Scientist: How does a small protein grip a site where greasy side chains lie among arginines and histidines? It has to cover the former without stranding the polar groups. The target is an Asteraceae UDP-glycosyltransferase, and the design is a 65-residue minibinder.

Target sequence: MAEHGGRRWRLVLTSTPFQGHMSHMLHLATFLHSKGFSITMAHSDLNRPDPSNHPGLTFLPLRDNLSATTDFAGVSQFLQTLNDNCRPHFQQYLVQIMNSQKEASASEKESIVVIHDNLMFFAGSVADDLGLPSIILRTSSASFFTAINIIPQLLEQGRFPVQGIPTFKFSFRNKSD

Starting binder: MFTIIEMYFDEDSNSFYVILEDDDGTLYELPIPVGSGKRMIFNLDEDLEIVDVEIKKRSEIEEEL

Predicted starting complex, target first:
Amino acid sequence: MAEHGGRRWRLVLTSTPFQGHMSHMLHLATFLHSKGFSITMAHSDLNRPDPSNHPGLTFLPLRDNLSATTDFAGVSQFLQTLNDNCRPHFQQYLVQIMNSQKEASASEKESIVVIHDNLMFFAGSVADDLGLPSIILRTSSASFFTAINIIPQLLEQGRFPVQGIPTFKFSFRNKSD
Amino acid sequence: MFTIIEMYFDEDSNSFYVILEDDDGTLYELPIPVGSGKRMIFNLDEDLEIVDVEIKKRSEIEEEL
């Protein structure tokens, strides 16, 4: 595994369960893994990626405690509840990784970067509290409105519908190519 | 538009760097100093391409939702 600046890096990526956002984050994860980073994909139970399609990635299902019977007054309450419920497990995971480094040699320690879309704001808040660097993928209002129309379907089915959600496109270029 | 080319850590500056390339082939090295309280923001368009990048303090970032 390639090291960057003489350290090992673990990039912890998390995305809203909307299929377009999830697909984009998975493409980014695959690209960064190809660059030698260790990758954890932290995801809601509402949209579970298939690990067999992404060998070498670590997947962390976050306990969101949502079910088909959960009622929300609107999208803001859904997102706030999702963030509130995912935060403790996400923080616990990061603290566990950081604590496991106390017995590792300097060359075996992993430094952590958090990468999240703007709707998973709990991840940035946890990163700030722990002093970790973070990157935010901020989407336009149009993409946000498209995604919120599927929240009732997502809660009922536990996954994105096959249609009705824009597919992310995200271009990556390898310098050595 | 911007494409992510590489990410690396620089020990001398204690900073994480992201390397972007624009449509003209110009490269940008954008630092995130570890422990600075600053965050990097990739602004995406309707096709989810990176159209702008900002580095802001936590206090300057509006809470999402």

Colleague: Every structure and outcome here is computed rather than measured, so treat each as a plausible guess.

Scientist: Would Glu11Ser + Leu44Arg make the binder hold the target any differently?

Colleague: Yes, far more weakly, by prediction, with no reliable pose. Binder Glu11 only grazes the target, but Leu44 rests against target His24, Arg138 and Thr139, where another positive charge may be unwelcome. The starting design remains our baseline, the best so far, on which each step builds.

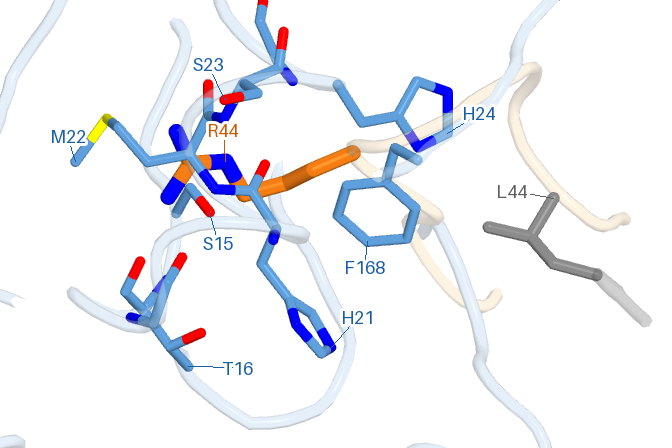
Leu44Arg laid onto the earlier pose near target His21, Ser23 and His24, with the old side chain gray, the new orange and target residues blue. Each close-up shows one of several predicted models, with close polar atoms joined by dashes; some don't hold up in repeat predictions, and the text doesn't count them.

Scientist: Is Met7Phe + Leu48Lys likely to hurt the interaction?

Colleague: No, it should help greatly. Met7 touches target Leu32 and Phe37; Phe7 nestles among target Trp9, Leu11, Phe37 and Val113, plausibly filling that hydrophobic patch better. As the pose shifts, position 48 trades target Phe168 for the polar Ser23, His24 and His27. Both edits enter the baseline and share the credit.

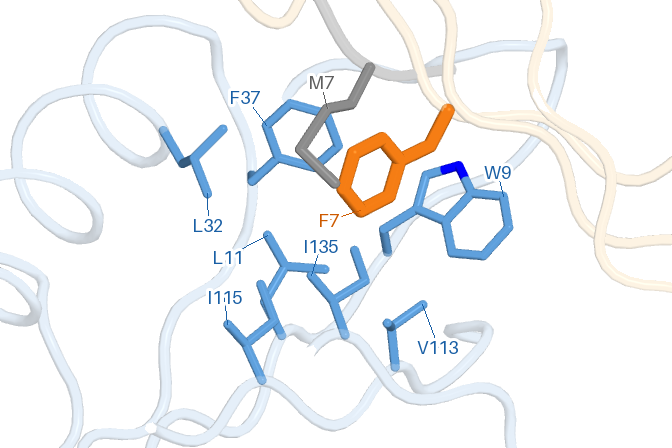
Met7Phe among target Trp9, Leu11, Leu32, Phe37 and Val113.

Scientist: Would ordering Ile41Val + Asn43Asp give me a better binder?

Colleague: Yes, a better one is predicted. Position 41 still touches target Ile136 and Arg138, while position 43 turns a hydrogen bond with that arginine into a salt bridge. Charge pairing may contribute, though neither edit is isolated. Both carry forward.

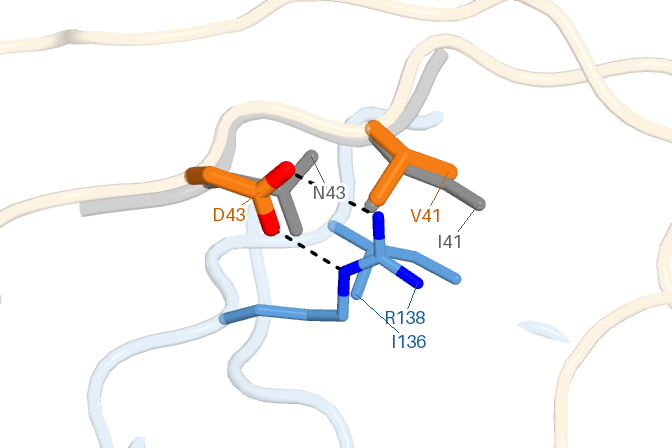
Ile41Val + Asn43Asp beside target Ile136 and Arg138.

Scientist: Would Ile32Val + Ile61Val bind differently from that baseline?

Colleague: No, predicted binding is essentially unchanged. Position 32 has no lasting contact either way, and position 61 still reaches target Ile136, so the trimmed carbons seem dispensable. The baseline stays.

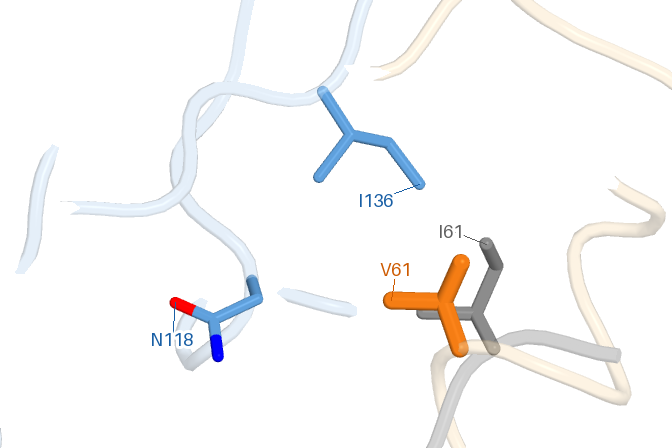
Ile61Val near target Asn118 and Ile136.

Scientist: Is Phe9Trp + Glu46Ile likely to do harm?

Colleague: Yes, probably a great deal. The larger ring keeps target Arg7 and adds target Trp9, while position 46 loses its faint touch on target His24. The pose shifts, and binder Phe7 loses its backbone hydrogen bond to target Gly5, which may outweigh the gains. Neither edit is kept.

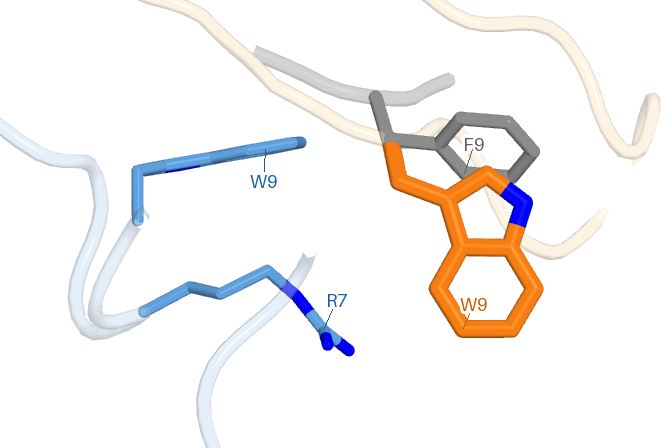
Phe9Trp beside target Arg7 and Trp9.

Scientist: Would Val41Leu + Leu44Tyr be a better binder to order?

Colleague: No, it is predicted to be far worse. Leu41 keeps the same neighbours, and Tyr44 even adds target Leu28 and Ser140. However, binder Glu54 loses its salt bridge to target Arg138, and Met40 its backbone bond to target Ser134. Extra bulk may strain the strand pairing. We keep the baseline.

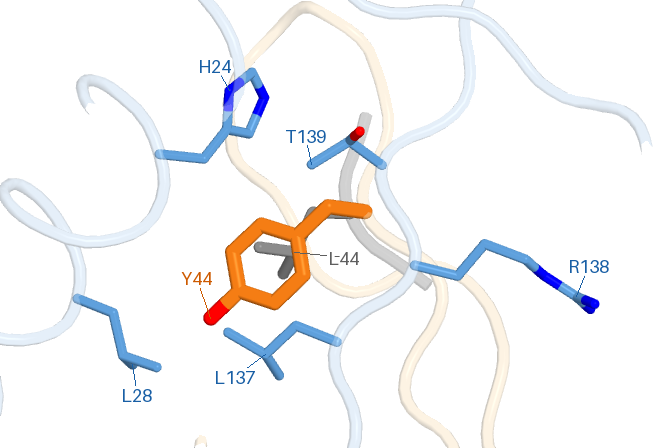
Leu44Tyr among target His24, Leu28 and Leu137.

Scientist: Would Phe42Glu + Leu44Ala change the binding?

Colleague: Yes, it is expected to be much weaker, with no dependable pose. In the baseline, Phe42 covers target Ile135 and Leu137, and Leu44 meets target His24 and Leu137. A carboxylate and a methyl presumably cover that largely nonpolar surface poorly. Both are dropped.

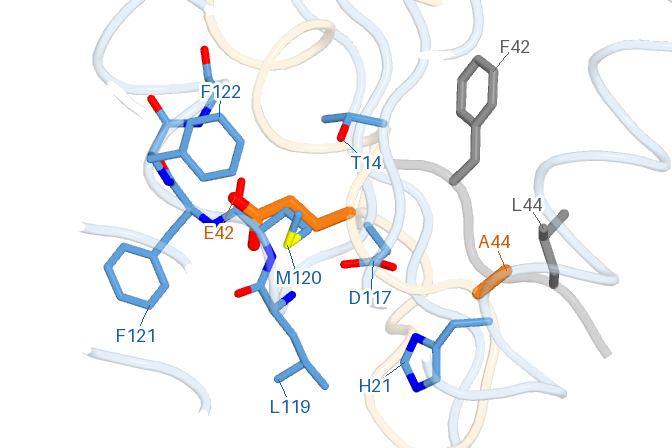
Phe42Glu + Leu44Ala laid onto the earlier pose, with target His21, Asp117, Leu119 and Phe121.

Scientist: Should I expect Phe16Gln + Glu63Ile to hurt?

Colleague: Yes, it likely hurts badly. Gln16 retains target Trp9 and Pro133 but loses Val113, suggesting that an amide is a poor substitute for the ring. Ile63 gains target Asn118 and Leu119 without rescuing the pair, so the baseline stands.

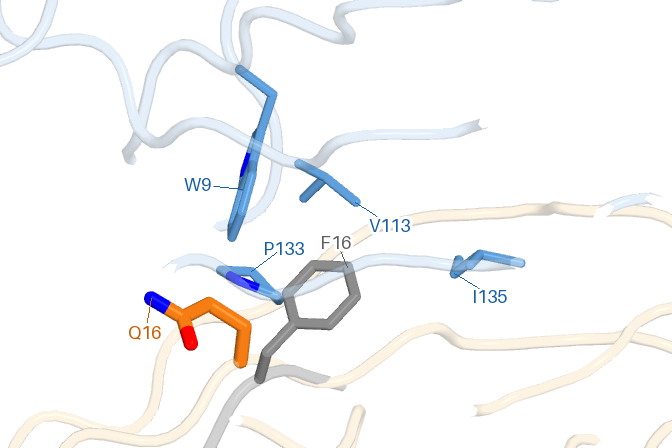
Phe16Gln near target Trp9, Val113 and Pro133.

Scientist: Would ordering Glu11Leu + Asp45Glu improve on what I have?

Colleague: No, expect a far worse binder, with no trustworthy placement. Leucine cannot form Glu11's salt bridge to target Arg7, and lengthening Asp45 might disturb its backbone hydrogen bond to target His24. Either could matter, and neither stays.

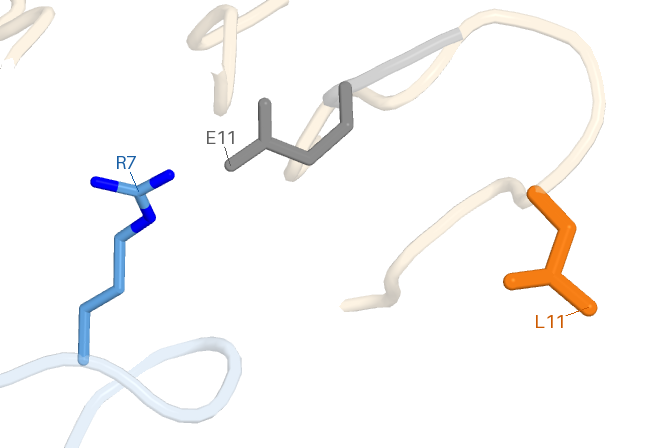
Glu11Leu laid onto the earlier pose beside target Arg7.

Scientist: Would Phe16Trp + Lys48His bind any differently?

Colleague: Yes, far more weakly in the prediction, and the pose is uncertain. Tryptophan may crowd Phe16's niche among target Trp9, Val113 and Pro133, or histidine may fit less well than flexible lysine beside target His24 and His27. The baseline is unchanged.

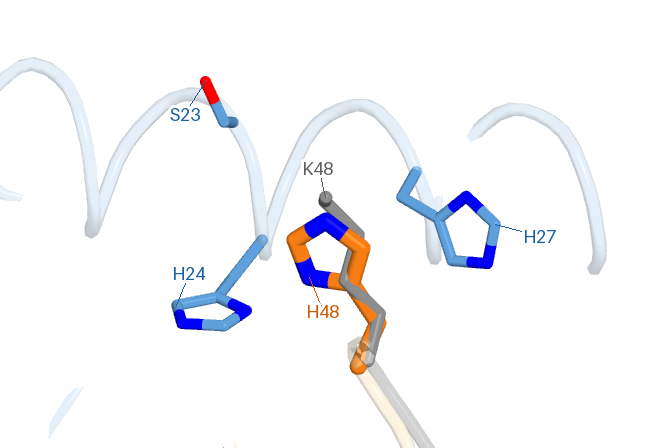
Lys48His with target Ser23, His24 and His27.

Scientist: Is Phe42His + Leu44Ile likely to weaken the interaction?

Colleague: Yes, probably severely, and no convincing pose emerges. Histidine brings polarity to where Phe42 meets target Ile135 and Leu137, while isoleucine branches closer to the backbone than Leu44. Similar size is apparently not enough, and both are discarded.

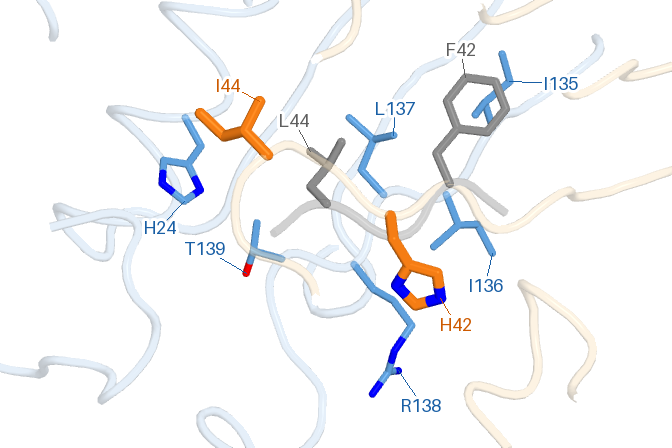
Phe42His + Leu44Ile near target His24, Ile135 and Leu137.

Scientist: Would Met40Ile + Ile61Val get me a better binder?

Colleague: Yes, by prediction, and it becomes the baseline. Ile40 keeps the backbone pairing with target Ile136 but loses Ser134 and its contact with Ile135, which binder Phe7 now reaches. Val61 still touches target Ile136. Ile61Val was part of a neutral pair earlier, hinting at a role for strand-favoring Ile40, but the contacts don't clearly explain the gain.

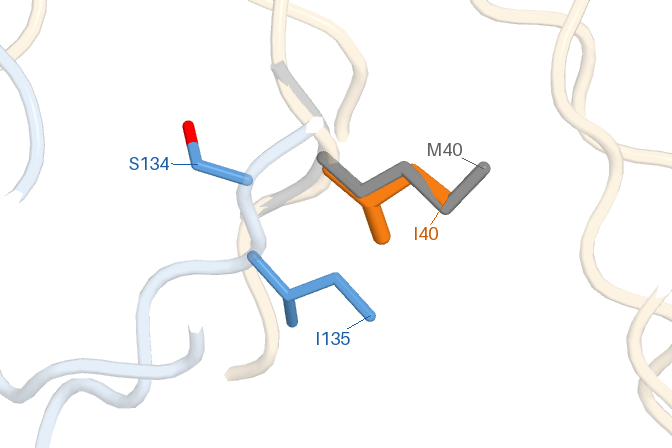
Met40Ile beside target Ser134 and Ile135.

Scientist: Would Leu44Tyr + Arg58Lys alter the binder's hold?

Colleague: Yes, the computed hold is far weaker, without a credible pose. Lysine keeps the charge with which Arg58 pairs with target Asp128, though not its geometry. Tyrosine again features in a large loss, so I suspect its fit near target His24 and Leu137. Neither carries forward.

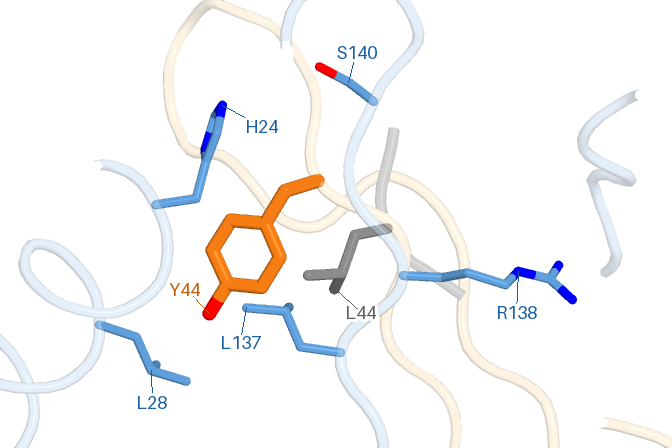
Leu44Tyr with target His24, Leu28, Leu137 and Ser140.

Scientist: Is Glu46Asp + Arg58Met likely to hurt?

Colleague: No, the interaction probably stays the same. Asp46 remains peripheral. Met58 gives up the salt bridge to target Asp128 but keeps Gly124 and Ser125 and adds Phe121, so nonpolar contact may compensate. The baseline stays as it is.

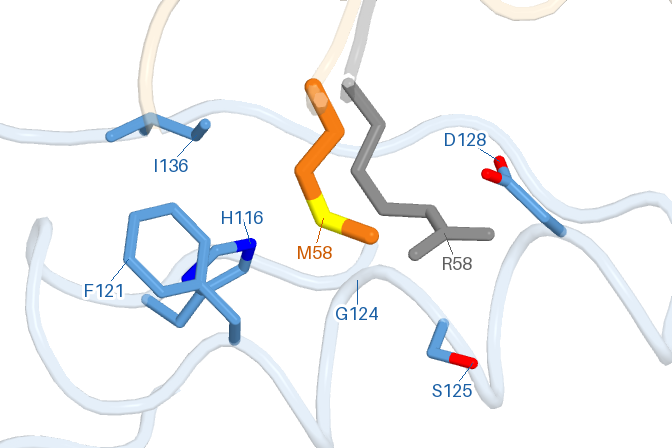
Arg58Met among target Phe121, Gly124, Ser125 and Asp128.

Scientist: Would ordering Phe9Lys + Lys48Gly give me something better?

Colleague: No, a worse binder is predicted. Lys9 puts a positive charge beside target Arg7, where a neutral ring lay. Gly48 makes a backbone hydrogen bond to target His24 but gives up the side-chain contacts along that helix. Both could cost something, and neither is adopted.

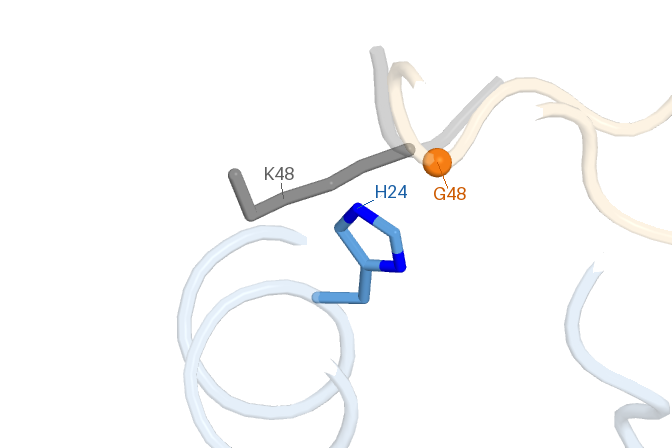
Lys48Gly near target His24, with the old binder laid onto the new pose.

Scientist: Would Phe42Val + Leu65Tyr bind differently from the baseline?

Colleague: Yes, modelled binding is much weaker, with no settled pose. Valine may be too short to replace Phe42 across target Ile135 and Leu137. Leu65 touches target Asn118, and the effect of enlarging it can't be separated out. Both are left behind.

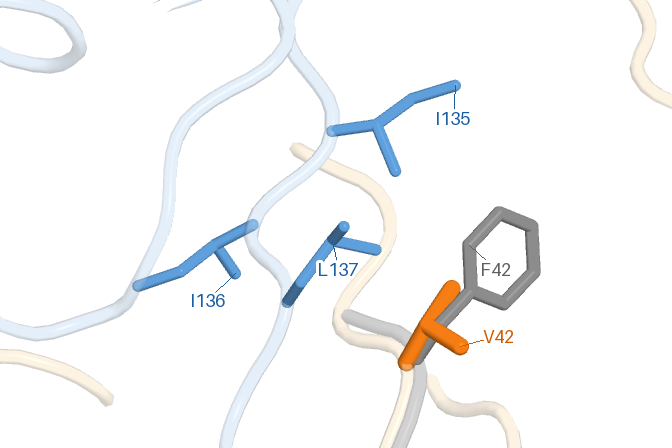
Phe42Val beside target Ile135, Ile136 and Leu137.

Scientist: Which design comes out best overall?

Colleague: The one carrying Met7Phe + Met40Ile + Ile41Val + Asn43Asp + Leu48Lys + Ile61Val, predicted to bind far better than the start, with a confidently modelled interface.

Final binder: MFTIIEFYFDEDSNSFYVILEDDDGTLYELPIPVGSGKRIVFDLDEDKEIVDVEIKKRSEVEEEL

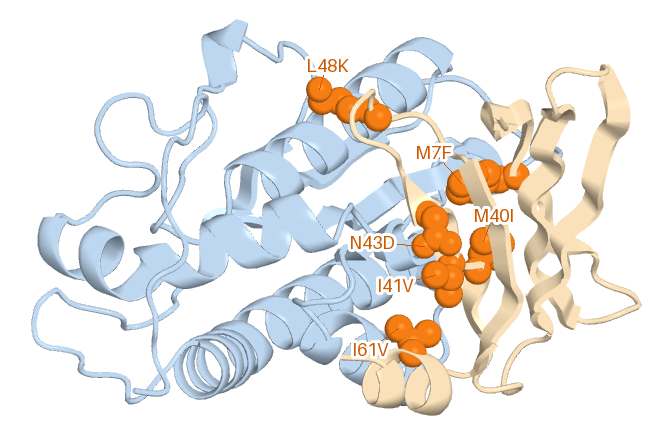
The final complex, with the target pale blue, the binder pale orange and side chains that differ from the start as orange spheres.

Scientist: So what does this target want from a binder?

Colleague: The predictions favor a binder strand, positions 40 to 44, pairing its backbone with target Ile136 and Arg138. Along it, Phe42 and Leu44 cover nonpolar surface, and compact, branched residues suit 40 and 41. Binder Phe7 and Phe16 fill the hydrophobic patch around target Trp9, Val113 and Ile135.

Around that core, they favor complementary polar groups: binder Asp43 and Glu54 facing target Arg138, Glu11 facing target Arg7, and a long Lys48 alongside target His24 and His27. Position 58 appears to accept either arginine or methionine.

They argue against replacing Phe42, Leu44 or Phe16, putting extra bulk or positive charge at position 9, and removing the acid at 11. Those warnings come from paired edits, so they are firmest at 42 and 44, where several different replacements all accompany large predicted losses.